The binder covers a surface of the target, a restriction endonuclease domain-containing protein, that has three parts: a loop bearing a phenylalanine, a helix with both hydrophobic and polar side chains, and a second loop leading into a helix near the C-terminus. All structures and effects on binding described here are computed predictions, not measurements.

Target sequence: MNKRTRDEYGGRKDLQDAGWRVQQQDAIAFNEGSESTQHLIAKTLVANELRDRGYRIDTEVEKEGVGEIDVVAYGKGEPPFAVEVETNPTEDVVSDKLHRYYEGEPYCECYVLDVDELPDSITAAQEWVEAQL

Starting design, a helical minibinder of 92 residues: MSERVLELAEEVREAEREAERRVQRLIERNARSPDDDISVRELARFIERVVGKARRAKRAFRRGLEGDDEEAFERYKEALLEAVEELEEALQ

In the starting design, binder helix 1 runs from target F30 across I41, T44 and N48 to Q126. The binder loop that follows lies along target residues D120 to T123, and binder helix 2 returns over target T37 toward F30. Each mutant is made from and compared with the parent, the best design up to that point.

## Mutant 1: A31Y

One would expect the mutant with A to Y at position 31 to bind the target more weakly than the parent. The alanine, at the end of helix 1, rests against target Q126. Tyrosine also reaches target L45 and I122, but binder Q24 and R32 lose hydrogen bonds, and binder E28 loses its salt bridge to target R51 and sits near the like-charged target D52. The ring may fit only by shifting the helix.

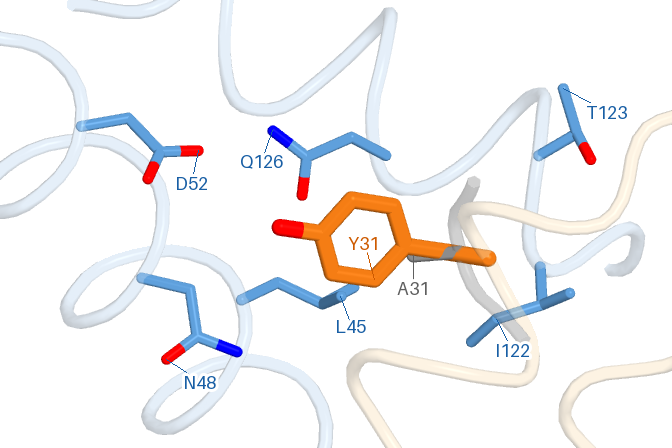
A to Y at position 31, with the old side chain in gray, the new one in orange and target residues, including L45, I122 and Q126, in blue. In every panel, a dashed line is a polar contact in that particular model; some don't hold up in repeat predictions, and the text doesn't count them.

## Mutant 2: L43V and K58E

With L to V at position 43 and K to E at position 58 in place, the binder is predicted to underperform the parent. Both lie in helix 2. Leucine spans target I41 and I122, whereas the shorter valine reaches only I41. Position 58 loses a marginal contact with target E32, which glutamate could repel. Either substitution may be responsible.

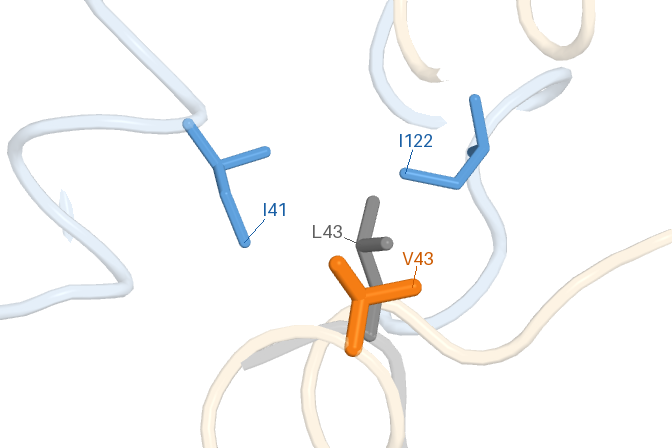
L to V at position 43, with target I41 and I122.

## Mutant 3: A31H

The substitution is A to H at position 31, and predicted affinity falls sharply. Alanine contacts target Q126, but the histidine mutant cannot be placed reliably on the target, so its contacts offer no explanation. A polar ring may be poorly accommodated beside the hydrophobic target L45 and I122.

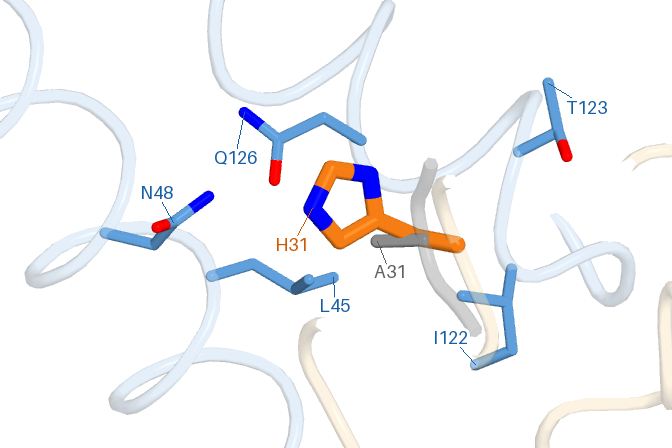
A to H at position 31, with target L45, I122 and Q126.

## Mutant 4: A31V

Carrying A to V at position 31, the binder is modelled to bind far worse than the parent. Again no dependable arrangement of the complex emerges. Valine is nonpolar, so polarity cannot be the whole problem here. Its branch close to the backbone may crowd the space by target Q126, and it suits a helix less well than alanine.

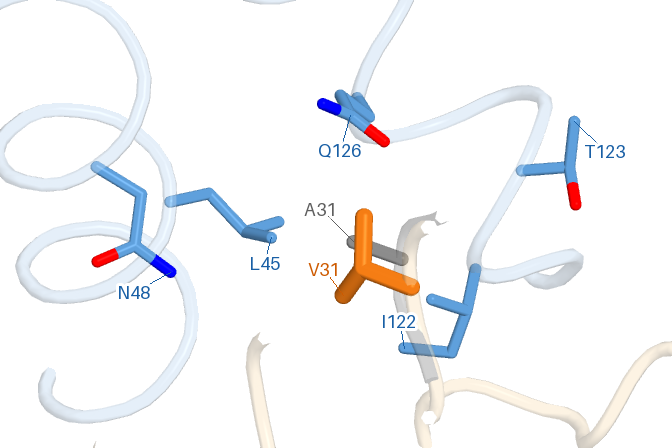
A to V at position 31, with target L45, I122 and Q126.

## Mutant 5: A31I and S33Y

Together, A to I at position 31 and S to Y at position 33 are expected to leave the binder holding the target much less tightly. Isoleucine exchanges target Q126 for T44, L45 and I122, while loop position 33 loses its faint contact with target T123. Binder E28 and R32 lose interactions with target N48, and binder D37 loses a hydrogen bond to the target I122 backbone. The substitutions are not separated, but the result agrees with a preference for alanine at position 31.

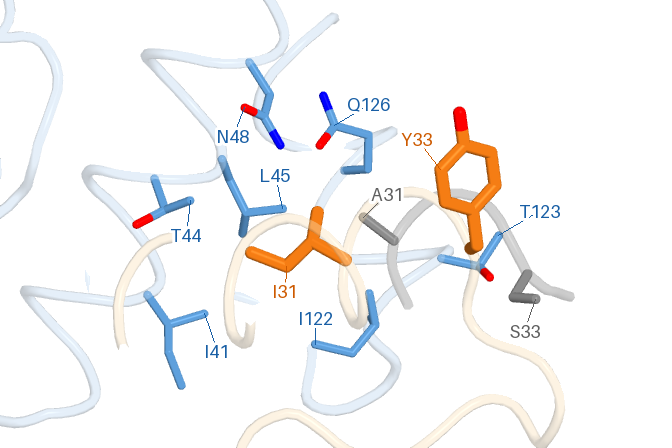
A to I at position 31 and S to Y at position 33, with target T44, L45, I122 and T123.

## Mutant 6: E28V

One would expect E to V at position 28 to make binding much tighter than in the parent. In helix 1, the glutamate lies against target N48 and forms a salt bridge with target R51. Valine keeps only the N48 contact, and neighbouring binder I27 now reaches target L45.

The gain comes despite the further loss of the hydrogen bond from binder R32 to target N48 and the salt bridge from binder R41 to target D120. A compact nonpolar residue may let the helices pack better while avoiding the cost of partly burying a charge. This mutant becomes the parent.

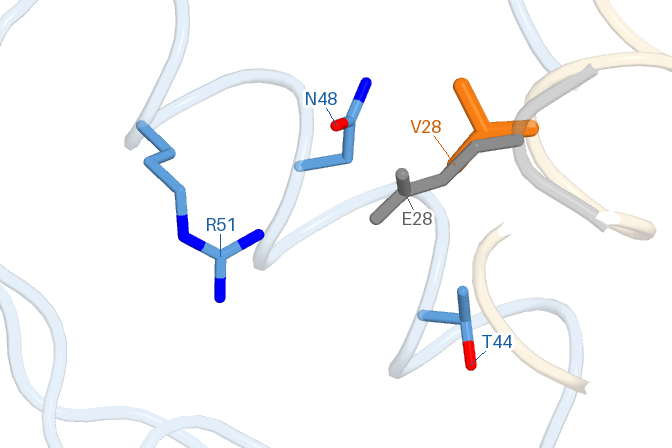
E to V at position 28, with target T44, N48 and R51.

## Mutant 7: R75E

With R to E at position 75 in place, the binder roughly matches the parent in predicted binding. Neither side chain at this helix 3 position makes a lasting contact with the target, which probably explains why charge reversal matters so little. The substitution is not kept.

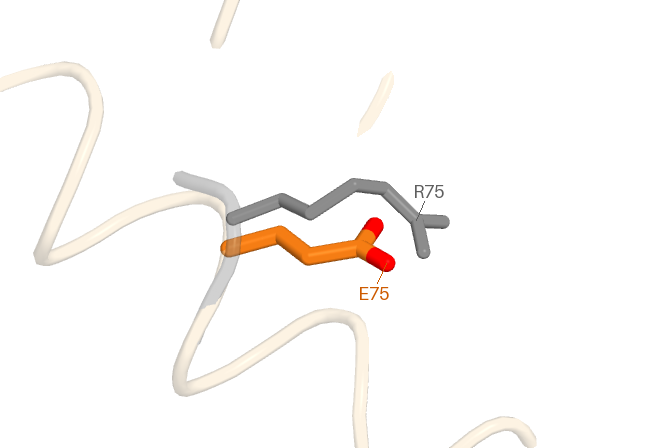
R to E at position 75, with no target residue near enough to be drawn.

## Mutant 8: I27A

For I to A at position 27, computed affinity is greatly reduced. The isoleucine projects from helix 1 onto target I41, T44 and L45, and without it the binder has no well-defined placement. A methyl group is presumably too short to cover this largely hydrophobic patch.

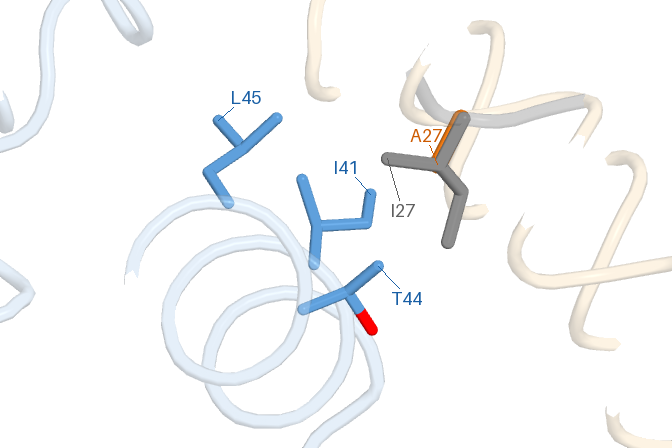
I to A at position 27, with target I41, T44 and L45.

## Mutant 9: E20L and V23L

Carrying E to L at position 20 and V to L at position 23, the binder is predicted to bind worse than the parent. Both helix 1 positions still touch target F30, but position 20 loses its contact with target A29 and its hydrogen bond to the F30 backbone. Binder V40 also parts from target L118, although binder R41 regains its salt bridge. Added hydrophobic bulk apparently does not make up for the losses.

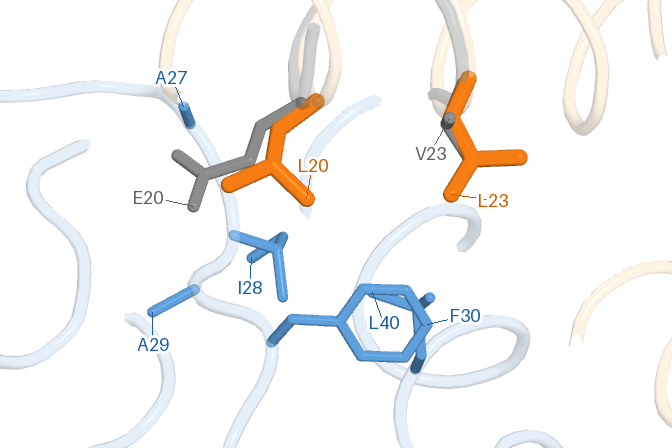
E to L at position 20 and V to L at position 23, with target A29, F30 and L40.

## Mutant 10: E48D

By prediction, E to D at position 48 leaves the binder holding the target more tightly. Either acid at this helix 2 position forms a hydrogen bond with target T37, and the shorter aspartate may do so with less loss of flexibility. The salt bridge from binder R41 to target D120 returns, but it also returns in mutant 9, so the contacts do not clearly explain the gain. The substitution is carried forward.

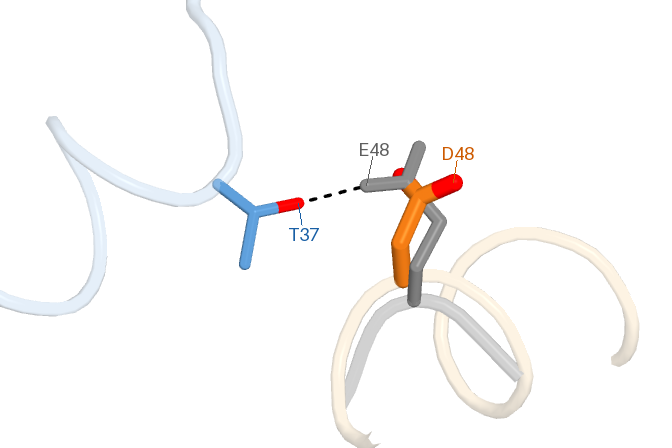
E to D at position 48, with target T37.

## Mutant 11: E20L

One would expect E to L at position 20, on its own, to weaken binding relative to the parent. Leucine contacts target A29 and F30, as glutamate does in this parent. Binder V23 loses its hold on F30, while binder K58 gains a contact with target E32. The exposed backbone of this target loop may favor a polar neighbour.

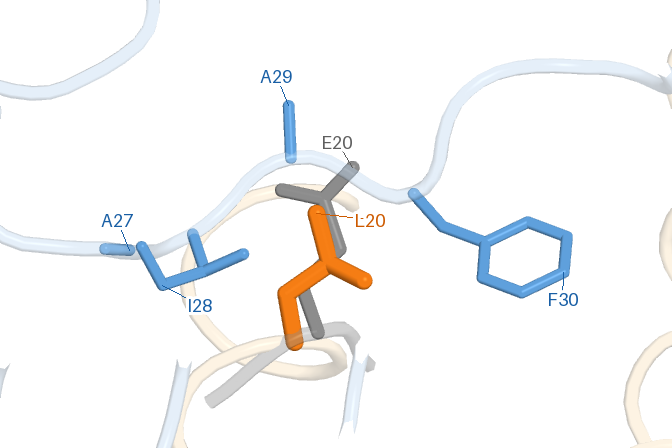
E to L at position 20, with target A27, I28, A29 and F30.

## Mutant 12: V40Y

With V to Y at position 40 in place, the binder is computed to fall far short of the parent. The valine, at the start of helix 2, sits among target L118, D120 and I122 and shares a backbone hydrogen bond with D120. Tyrosine retains all of this, adds contacts with target Q38 and I41, and forms a hydrogen bond to the Q38 backbone. These contacts do not explain the loss, though the ring may be too large for the space.

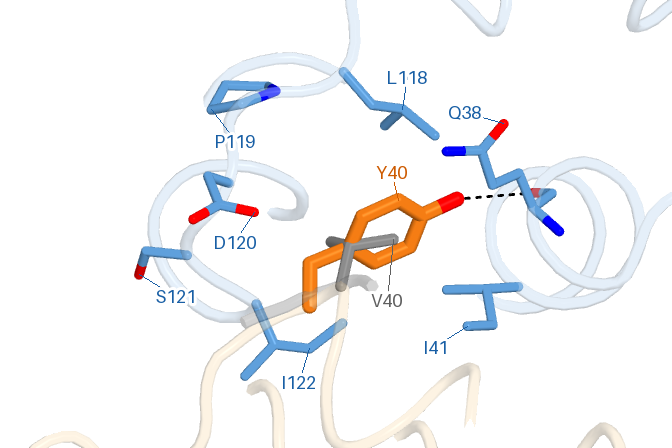
V to Y at position 40, with target Q38, I41, L118, D120 and I122.

## Mutant 13: N30H and S33D

The substitutions are N to H at position 30 and S to D at position 33, and predicted affinity improves. Near the end of helix 1, asparagine only grazes target I122 and T123, whereas histidine settles against I122. Loop position 33 remains in marginal contact with T123. Along helix 1, binder E20 gains a contact with target A27, binder R21 a hydrogen bond to target Q25, and binder A31 a contact with target Q126.

Packing of the histidine ring is a plausible cause, but neither substitution is tested alone. Both pass into the new parent.

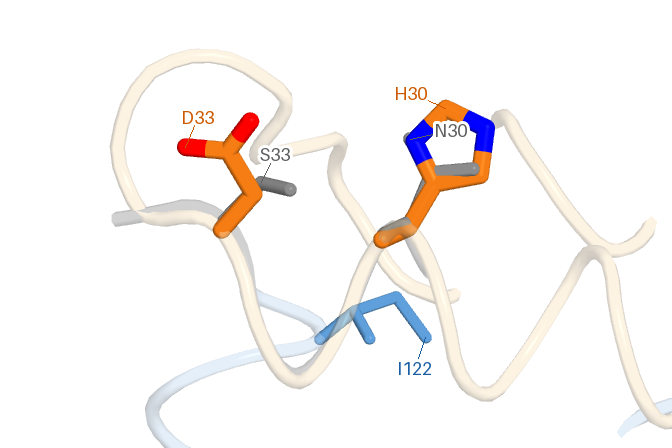
N to H at position 30 and S to D at position 33, with target I122.

## Mutant 14: V50Y

Carrying V to Y at position 50, the binder is expected to bind less well than the parent. Valine in helix 2 packs against target F30, which tyrosine hardly meets. Binder A19 also loses F30, and binder R17 and E20 lose target A27. New contacts appear, including binder I47 with F30, suggesting that the ring rearranges the fit around the target loop.

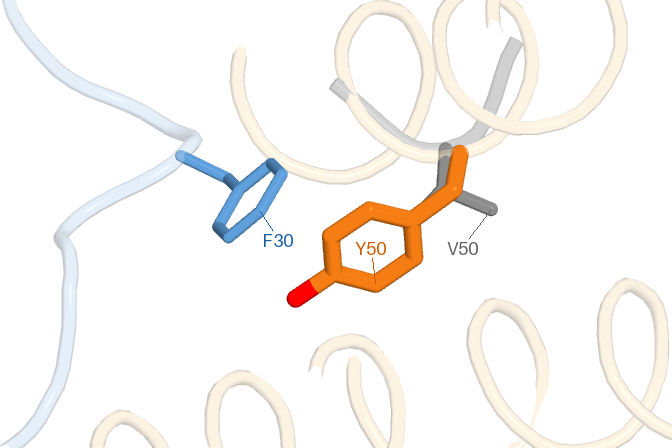
V to Y at position 50, with target F30.

## Mutant 15: D33G and I47S

As modelled, D to G at position 33 and I to S at position 47 leave the binder much more weakly bound. The isoleucine in helix 2 covers target T37 and I41, while serine merely brushes T37. Glycine keeps the marginal contact with target T123 but may loosen the binder loop. Helix 1 loses contacts with target Q25 and A27, and new salt bridges elsewhere do not compensate. Lost hydrophobic packing is a likely cause, although the two effects cannot be separated.

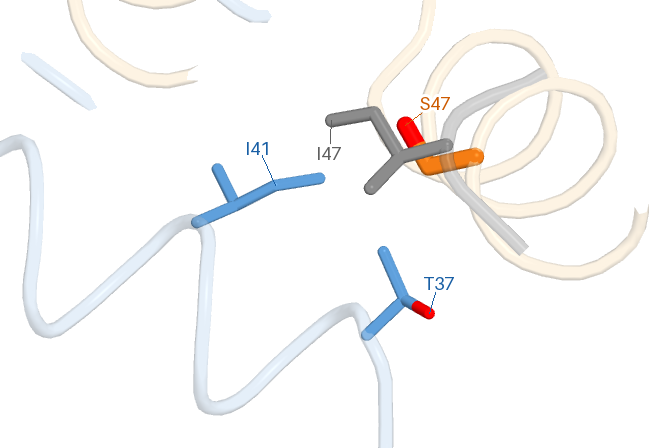
I to S at position 47, with target T37 and I41.

## Mutant 16: E20D

One would expect the mutant with E to D at position 20 to bind more weakly than the parent. Glutamate now lies along target residues A27 to F30 and forms a hydrogen bond with target Q24. Aspartate keeps the packing but bonds instead to the backbone of target I28 and A29. Binder R17 and R21 lose target A27, and R21 loses its hydrogen bond to target Q25. Since the charge is unchanged, side-chain reach appears to matter.

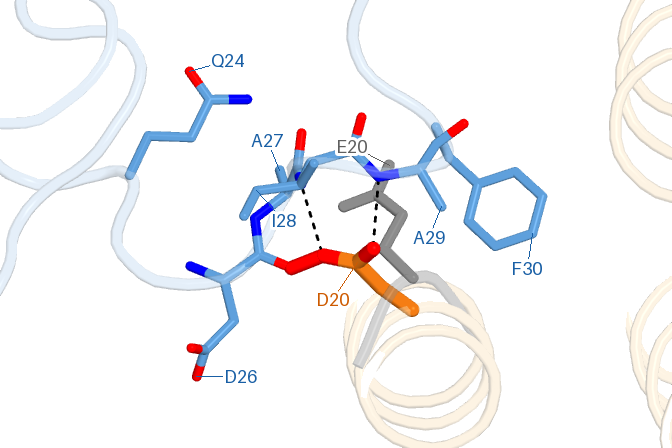
E to D at position 20, with target Q24, A27, I28, A29 and F30.

## Mutant 17: R13H and E20K

With R to H at position 13 and E to K at position 20 in place, the binder is predicted to underperform the parent. Position 13, earlier in helix 1, loses a faint contact with target Q23. Lysine retains target A27, A29 and F30 but gives up target I28 and the hydrogen bond to target Q24. Binder R17 and R21 lose the same contacts as in mutant 16. This fits a preference for glutamate at position 20, though position 13 may contribute.

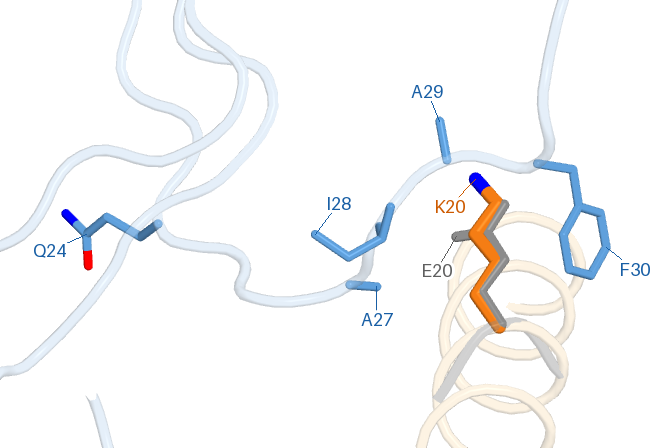
E to K at position 20, with target Q24, A27, I28, A29 and F30.

## The final design

The best design is mutant 13, which is predicted to bind far better than the starting design and has a confidently modelled interface. It carries E to V at position 28, N to H at position 30, S to D at position 33 and E to D at position 48.

Final sequence: MSERVLELAEEVREAEREAERRVQRLIVRHARDPDDDISVRELARFIDRVVGKARRAKRAFRRGLEGDDEEAFERYKEALLEAVEELEEALQ

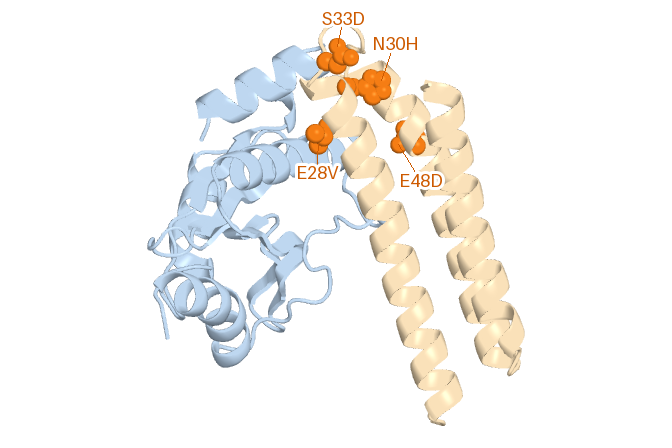
The whole final complex, with the target in pale blue, the binder in pale orange and side chains that differ from the start as orange spheres.

## What the target wants from a binder

The predictions favor an aliphatic centre over target I41, T44, L45 and I122. Binder I27 has the most direct support, while the evidence for L43 and I47 comes from double mutants. Beside this centre, valine is strongly preferred to glutamate at binder position 28, even at the cost of a salt bridge. Binder D37, I38 and V40 form hydrogen bonds along target D120 to T123, and H30 against target I122 is favored in combination with D33.

Target F30 is surrounded by small nonpolar binder residues: A19, V23, V50, V51 and A54. The preferred length of an acidic side chain depends on its site, with glutamate at binder position 20 along the F30 loop and aspartate at position 48 facing target T37.

The predictions argue against replacing binder A31 with anything larger, placing tyrosine at position 40 or 50, shortening the central hydrophobic side chains, or exchanging E20 for a shorter, nonpolar or positive residue. They favor side chains that fit the available space over larger ones that simply touch more of the target.